Q: The target is a PqqD family protein from Actinomycetes, possibly a single domain of it.

Its sequence is: MSESDVRPSQVRYSKAPDLRLRPVEAAGCLMVFTPERPKVHWLNLAGWYLFELSDGSSGERIAAEYAEAVAGQVPRETALDQARDCLADLVARGILTTA

The starting minibinder, 94 residues long, is: SQEELYERLKKLLKEMAEESPQYKEEFEKDLEFLDEIKKEKGTEEAIKDGFNIVYEIGKILLKNLEKEGKEETEEYKNLKKKLKEMKKVLDLIN

This is the structural model for those sequences.
Amino acid sequence: MSESDVRPSQVRYSKAPDLRLRPVEAAGCLMVFTPERPKVHWLNLAGWYLFELSDGSSGERIAAEYAEAVAGQVPRETALDQARDCLADLVARGILTTA
Amino acid sequence: SQEELYERLKKLLKEMAEESPQYKEEFEKDLEFLDEIKKEKGTEEAIKDGFNIVYEIGKILLKNLEKEGKEETEEYKNLKKKLKEMKKVLDLIN
């Protein structure tokens, strides 16, 4: 019986190199250009916040900080899942890198 | 020429700023953003990277006007027209 899967909590997230960023205050979003996979992305406020938190910290720490920031709006376990899903999406798009 | 295309696209963006009271400041930020890319990387990059970003921003702002029920306003109609014109110019690069 496999009791644990300790993967993603130890993964560290950093901003990919050479991104071009353009905050759009009137729309509450961040536009991101990924030059290696030339494509424009936009991040809503939650994705923008998680992007900012991705400073080499572990996914566990990033998710916990997000959950605290949205405490009272979203149940904690839901916020943790949202953060993990968003971080994975940003990695898949080439906006974040992992170590 | 790349310089002619860049100047044509900038003219469209300046007109968008003049015609959109609600988003004038965002379009002015777009102009500054493009000037920085051109200074750093040259005209081809300002068109390829910069104006694609600016075009996507314009589409988001147009959608915001739709969400606010402003589809019949002159601001909305002007923005929609200018975005179509911008798209046509950008397609010449492809």
């Amino acid at each position: 019986m496999s009791e644990s899967d300790v993967r993603p909590s130890q993964v560290r997230y950093s901003k990919a190199p050479d991104l071009r960023l353009r905050p759009v205050e009137a729309a509450g979003c961040l536009m991101v250009f990924t030059p290696e996979r030339p494509k424009v992305h936009w991040l809503n406020l939650a994705g923008w916040y998680l992007f900012e938190l991705s400073d080499g910290s572990s996914g566990e720490r990033i998710a916990a900080e997000y959950a605290e920031a949205v405490a009272g709006q979203v149940p904690r376990e839901t916020a943790l899942d949202q953060a993990r899903d968003c971080l994975a999406d940003l990695v898949a798009r080439g906006i974040l890198t992992t170590a | 020429s790349q310089e002619e295309l860049y100047e044509r696209l900038k003219k469209l963006l300046k007109e968008m700023a003049e015609e959109s009271p609600q988003y004038k400041e965002e379009f002015e930020k777009d102009l500054e953003f493009l000037d920085e890319i051109k200074k750093e990387k040259g005209t081809e990059e300002a068109i390829k990277d910069g104006f694609n970003i600016v075009y996507e921003i314009g589409k988001i702002l147009l959608k915001n006007l739709e969400k606010e029920g402003k589809e019949e306003t002159e601001e909305y109609k002007n923005l929609k027209k200018k975005l179509k014109e911008m798209k046509k110019v950008l397609d010449l690069i492809n």

Where do they meet?

A: The site lies mainly on strands carrying the target's Arg20, Arg22, Val24, Met31, Phe33, Val40 and Trp42, beside its helical Ala26 and Ala27. All structures and outcomes here are computed rather than measured, so real binding may differ.

Q: What does the first candidate, Lys29→Glu in the binder's helix 2, do?

A: Lys29 forms a salt bridge with target Glu25. With the mutation, predicted affinity is higher, making this the parent sequence, the best so far and the base for further mutations. The pose shifts and Glu29 pairs with target Arg22, whose positive charge probably favors another acid nearby.

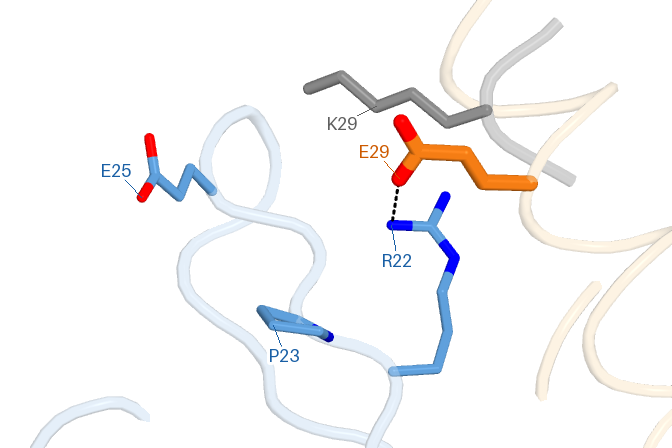
Lys29→Glu, with the old side chain gray, the new one orange, and target Arg22 and Glu25 blue. Only one of the repeated predictions is pictured each time, with dashes for its possible hydrogen bonds; a bond that most other predictions lack is treated as absent in the text.

Q: What about Glu29→Val, Phe33→His and Glu36→Asp, all in helix 2?

A: Glu29 and Glu36 pair with target Arg22 and Arg20 respectively, while binder Phe33 lies against both arginines and target Leu21, Met31, Phe33 and Val40. This candidate is predicted to weaken binding greatly. No reliable pose emerges, so contacts cannot assign blame.

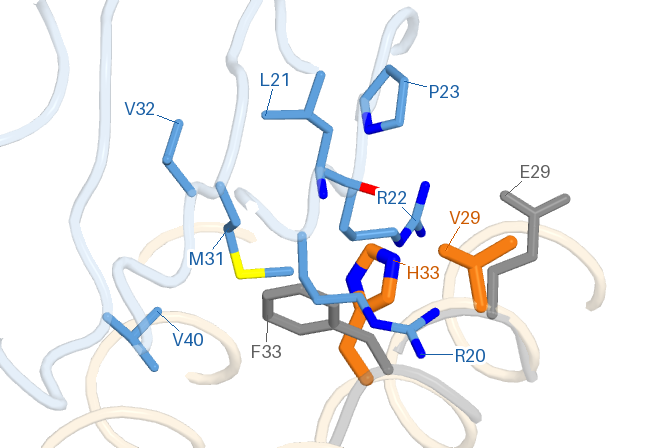
Phe33→His and Glu29→Val near target Arg20, Arg22 and Met31.

Q: And Glu29→Asn with Asn64→Ile?

A: Glu29 pairs with target Arg22, and Asn64 in helix 3 hydrogen-bonds to the backbone of target Ala26. The modelled interaction gets weaker. In a shifted pose, Asn29 only grazes the arginine and Ile64 rests on target Ala27. Either lost polar contact could matter.

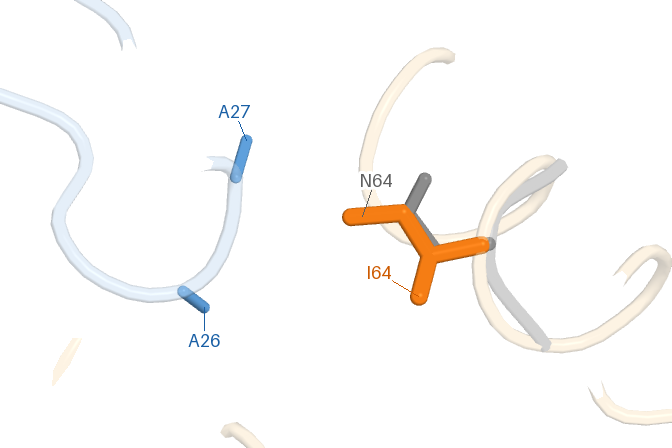
Asn64→Ile beside target Ala26 and Ala27.

Q: How do Gly50→Phe and Leu61→Phe fare in helix 3?

A: Gly50 hardly reaches target Val40, while Leu61 touches target Ala26 and Ala27. The pair is predicted to strengthen binding and joins the parent sequence. Phe50 meets target Met31, and Phe61 adds target Val24. The rings plausibly cover more nonpolar surface, though neither can be credited alone.

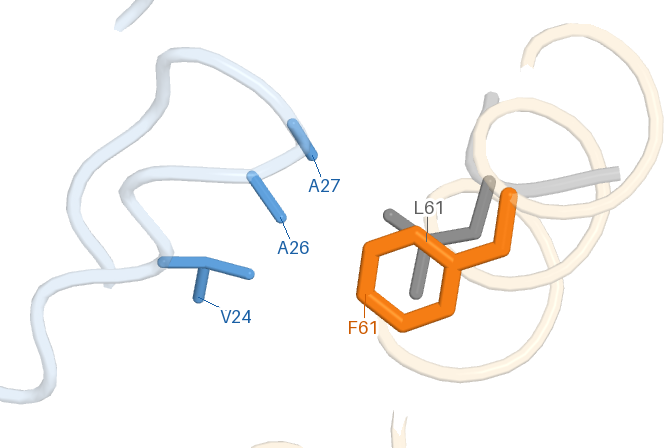
Leu61→Phe with target Val24, Ala26 and Ala27.

Q: What follows from Phe61→Val?

A: Phe61 spans target Val24, Ala26 and Ala27. Predicted affinity is much lower with valine. It keeps no stable target contact, suggesting that this position needs reach as well as hydrophobicity.

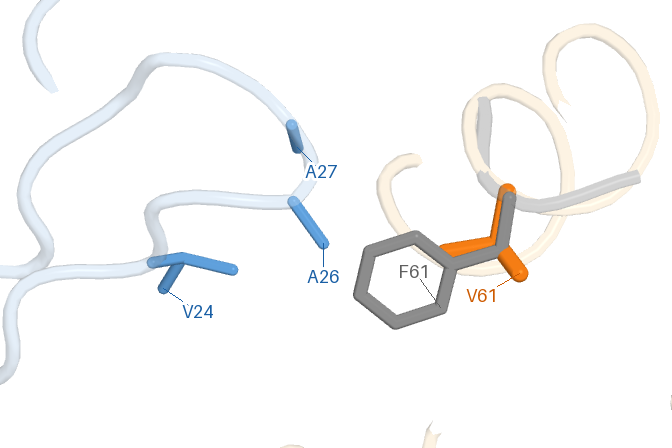
Phe61→Val with target Val24, Ala26 and Ala27.

Q: Suppose Phe33→Thr, Ile37→Val and Glu56→Arg come together?

A: Binder Phe33 sits among the target's arginines and Met31, Ile37 in helix 2 touches target Phe33 and Val40, and Glu56 in helix 3 touches target Trp42. The modelled interaction gets far weaker. The binder's placement is too uncertain to show why.

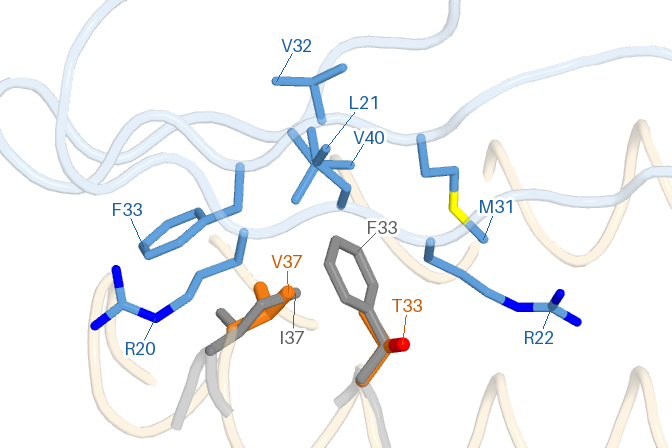
Phe33→Thr and Ile37→Val near target Arg22, Phe33 and Val40.

Q: What does Asn78→Lys do?

A: Asn78, in helix 4, has no lasting target contact. Predicted affinity is essentially unchanged, and the parent sequence stays. Lysine makes none either, probably being too distant to matter.

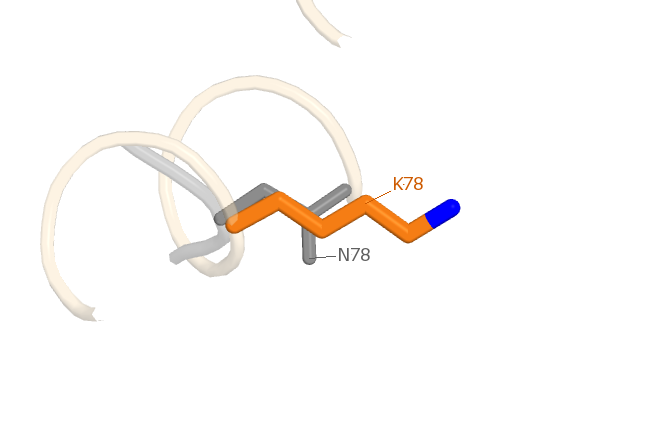
Asn78→Lys, with no target residue close enough to show.

Q: And Glu26→Gln with Asn64→Gln?

A: Glu26 in helix 2 holds target Arg22 through a salt bridge and a backbone hydrogen bond, while Asn64 bonds to target Ala26. Together the mutations are predicted to weaken binding sharply. Neither glutamine keeps a steady contact, perhaps because one lacks the charge and the other is too long.

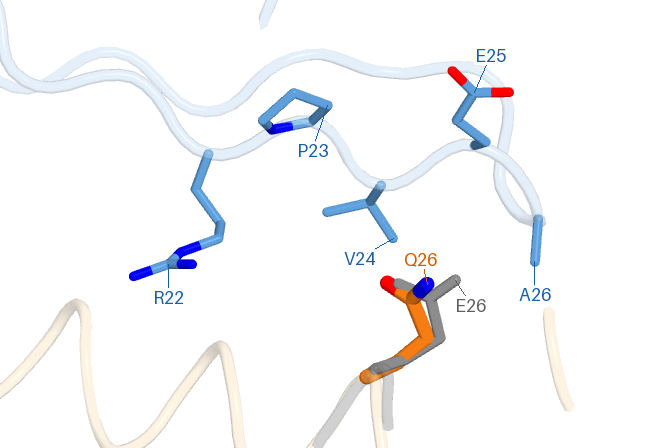
Glu26→Gln beside target Arg22, Glu25 and Ala26.

Q: What about Phe33→Glu alone?

A: The binder's ring lies against target Arg20, Leu21, Arg22, Met31 and Phe33. Predicted affinity is far lower, with no dependable pose. Despite the nearby arginines, this spot seems to need phenylalanine's flat, nonpolar face more than a negative charge.

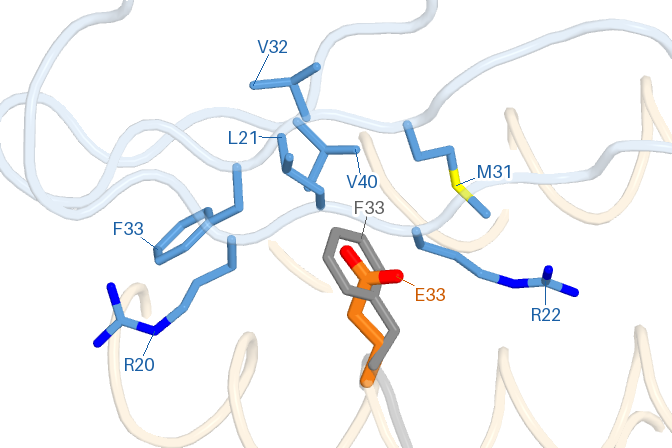
Phe33→Glu among target Arg20, Arg22 and Met31.

Q: How about Phe33→His with Glu40→Lys?

A: Binder Phe33 occupies that same patch, while Glu40, in a loop, pairs with target Arg20 and touches target Phe33 and Pro35. The modelled interaction gets much weaker. No trustworthy pose results, so poorer ring packing and repulsion from the arginine are only possibilities.

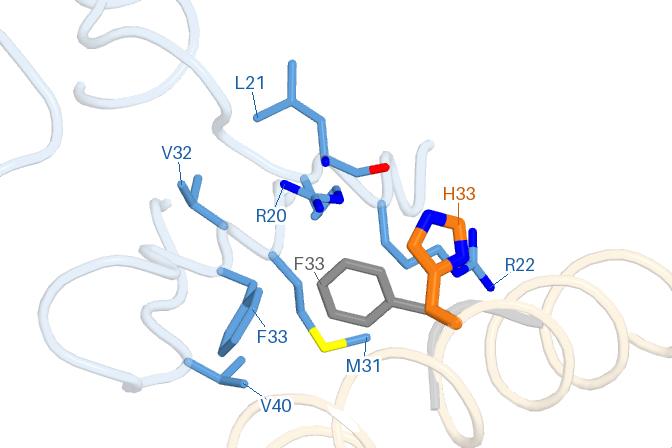
Phe33→His near target Arg20, Arg22 and Met31.

Q: And Glu36→Asp by itself?

A: Glu36 forms a salt bridge with target Arg20. Predicted affinity stays about level, and the mutation is not kept. Asp36 preserves the bridge, so the shorter acid apparently suffices.

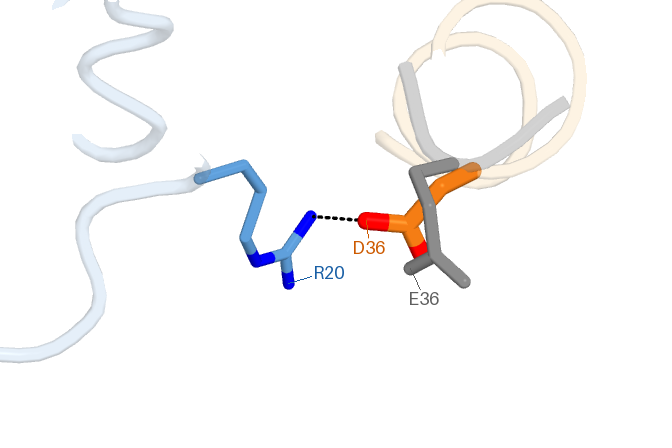
Glu36→Asp beside target Arg20.

Q: What happens with Asp30→Gly?

A: Asp30 in helix 2 pairs with target Arg22. Glycine is predicted to weaken binding greatly. That bridge disappears, as does the one from binder Glu26, suggesting that the acids hold the arginine jointly. Glycine may also loosen the helix.

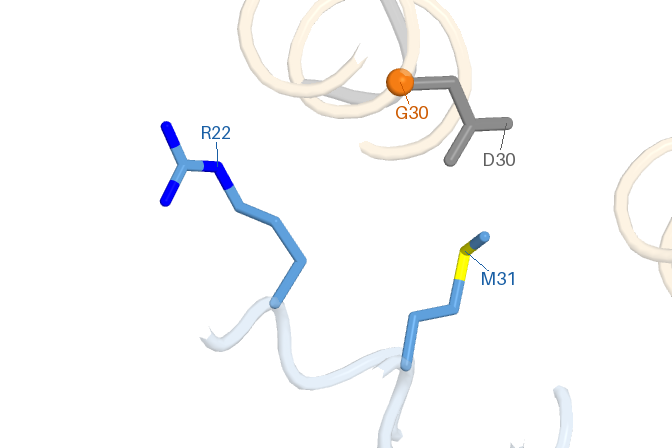
Asp30→Gly near target Arg22 and Met31.

Q: What of Phe33→Trp, Glu40→Asp and Phe50→Ile?

A: Binder Phe33 and Phe50 share target Met31, and Glu40 meets target Arg20, Phe33 and Pro35. For this candidate, predicted affinity is much lower. Trp33 adds target Val32 and Val40, Asp40 keeps only its salt bridge, and Ile50 moves to target Val40. Lost packing or an oversized ring could be responsible; wider contact guarantees nothing.

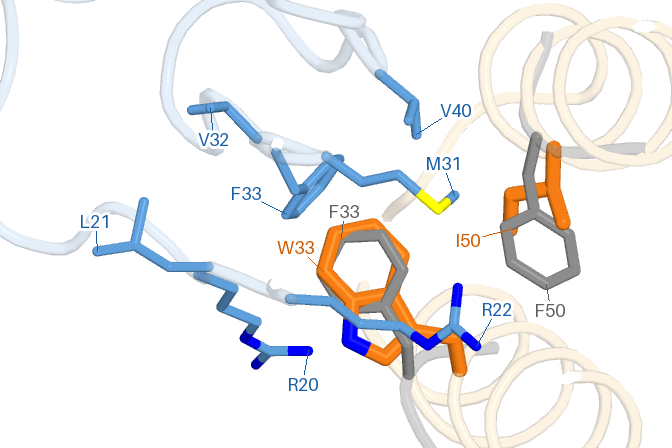
Phe33→Trp and Phe50→Ile with target Met31, Val32 and Val40.

Q: And Pro21→Glu, Glu40→Tyr and Glu68→Gln?

A: Pro21 in a loop and Glu68 in helix 3 lack steady target contacts, whereas Glu40 bridges to target Arg20. The modelled interaction gets stronger, and all three enter the parent sequence. Tyr40 hydrogen-bonds to that arginine and lies against target Phe33 and Pro35, while binder Asp49 gains a bond to target Val40's backbone. Tyrosine, the only one touching the target, is the likeliest contributor, but no candidate isolates it.

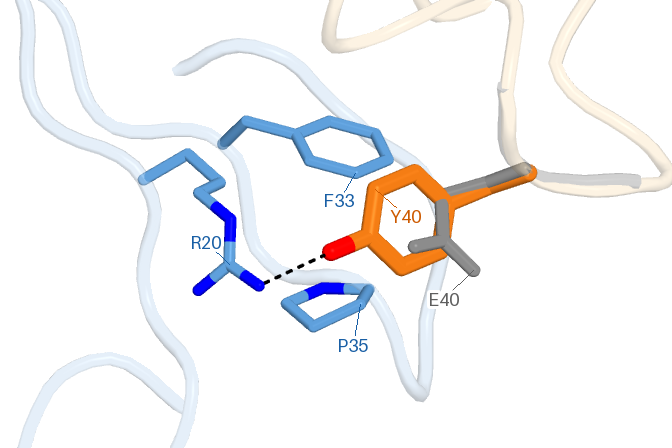
Glu40→Tyr with target Arg20, Phe33 and Pro35.

Q: What comes of Phe33→Gly, Ala46→Leu and Asn64→Asp?

A: Binder Phe33 covers the strands, Ala46 in helix 3 touches target Phe33 and Lys39, and Asn64 bonds to target Ala26. Predicted affinity is far lower. The pose is unresolved, though losing the ring is a plausible cause.

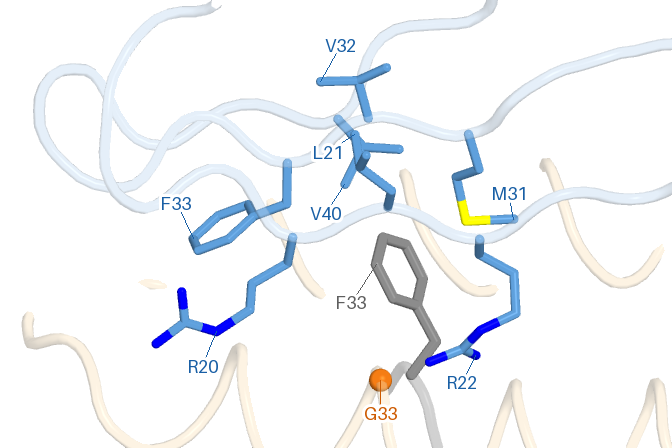
Phe33→Gly near target Arg20, Arg22 and Met31.

Q: How does Glu26→Tyr with Asp49→Val do?

A: Glu26 holds target Arg22, and Asp49 in helix 3 bonds to target Val40's backbone. This combination is predicted to weaken binding severely. It yields no credible placement, so the loss of those polar links is only a tentative explanation.

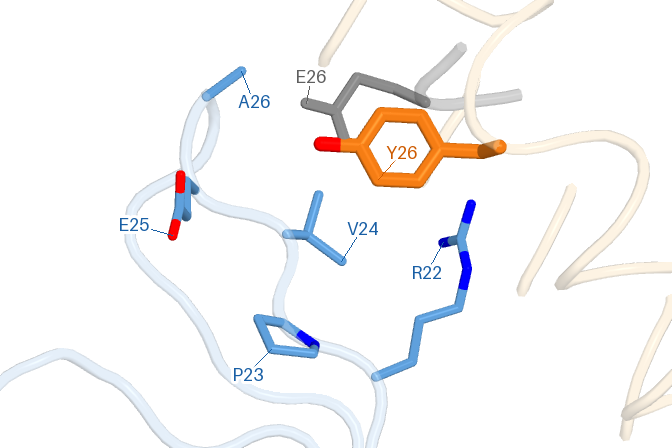
Glu26→Tyr beside target Arg22, Val24 and Glu25.

Q: And Asp30→Lys, Tyr40→Val and Asp49→Gln?

A: The old residues engage target Arg22, Arg20 and Val40 respectively. The modelled interaction gets much weaker. Gln49 retains the backbone bond, but binder Val40 touches only target Phe33, and Lys30 lies on target Met31. Binder Glu26 also loses target Arg22, suggesting that the added positive charge disrupts the acidic cluster.

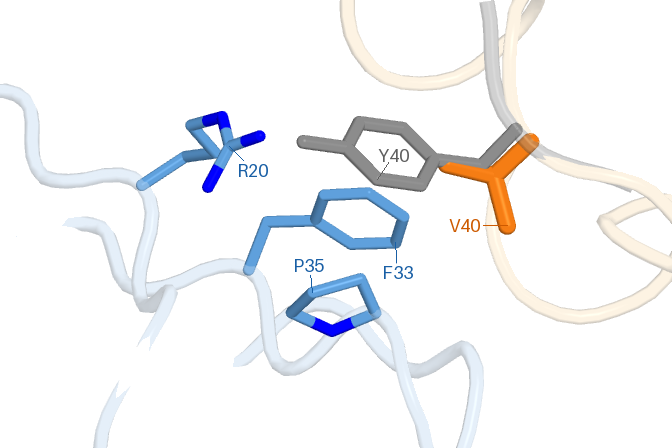
Tyr40→Val with target Arg20, Phe33 and Pro35.

Q: What about Phe33→Val with Thr43→Ile?

A: Binder Phe33 spreads across the strands, and Thr43, in a loop, touches target Phe33. Here predicted affinity is much lower. Val33 reaches only target Arg22 and Ile43 just brushes target Pro38, so reduced packing is the likely reason.

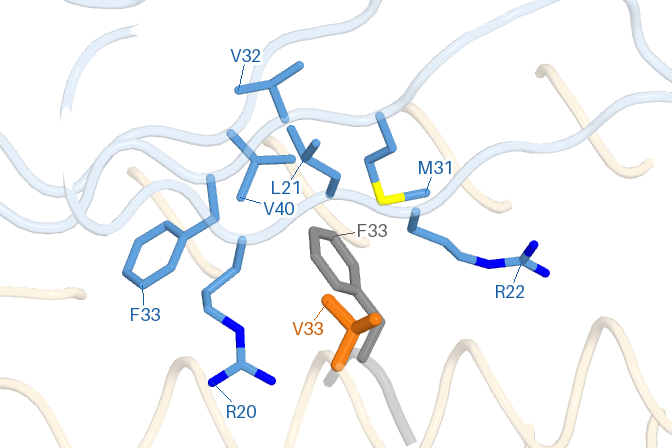
Phe33→Val near target Arg22, Met31 and Phe33.

Q: And Glu36→Asp with Ile37→Ser?

A: Glu36 pairs with target Arg20, and Ile37 rests on target Phe33. The pair is predicted to weaken binding greatly. Asp36 keeps its contacts, Ser37 scarcely meets the ring, and binder Tyr40 loses its hydrogen bond. Since Glu36→Asp was neutral in an earlier parent sequence, the small, polar serine is probably responsible.

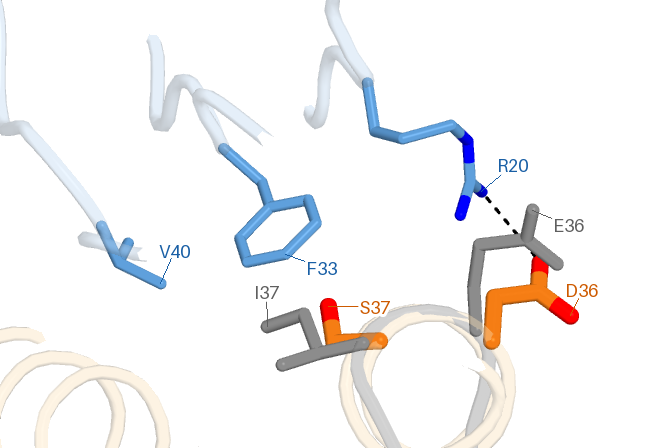
Glu36→Asp and Ile37→Ser with target Arg20, Phe33 and Val40.

Q: Which candidate is best overall?

A: It is the one carrying Pro21→Glu, Lys29→Glu, Glu40→Tyr, Gly50→Phe, Leu61→Phe and Glu68→Gln. Its predicted affinity is far higher than the starting design's, and its interface is modelled with confidence.

Its sequence is: SQEELYERLKKLLKEMAEESEQYKEEFEEDLEFLDEIKKYKGTEEAIKDFFNIVYEIGKIFLKNLEKQGKEETEEYKNLKKKLKEMKKVLDLIN

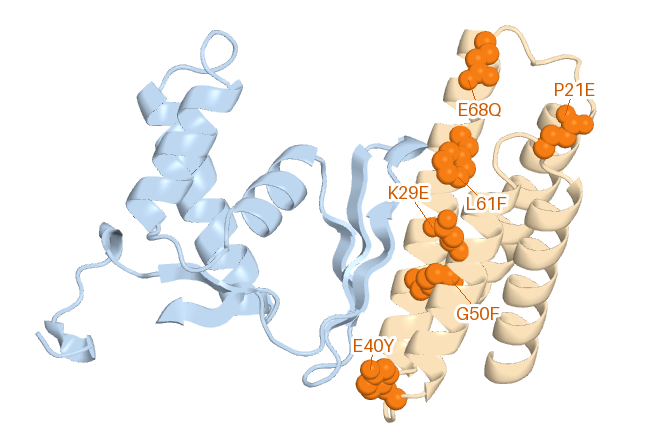
The final complex, with the target pale blue, the binder pale orange and side chains that differ from the start as orange spheres.

Q: So what does this target want from a binder?

A: The predictions favor acids at binder positions 26, 29 and 30 around target Arg22, and either acid at 36 facing target Arg20. They favor phenylalanine at binder position 33 over the strands, and a large hydrophobic side chain at 61 reaching target Val24 and Ala26. Combined mutations lend less certain support to binder Ile37, Tyr40 and Phe50 for packing, and Asp49 and Asn64 for bonding to the target's backbone. The predictions argue against removing or reversing the negative charges around target Arg22, shrinking the hydrophobic anchors, or replacing binder Phe33, even with another aromatic residue.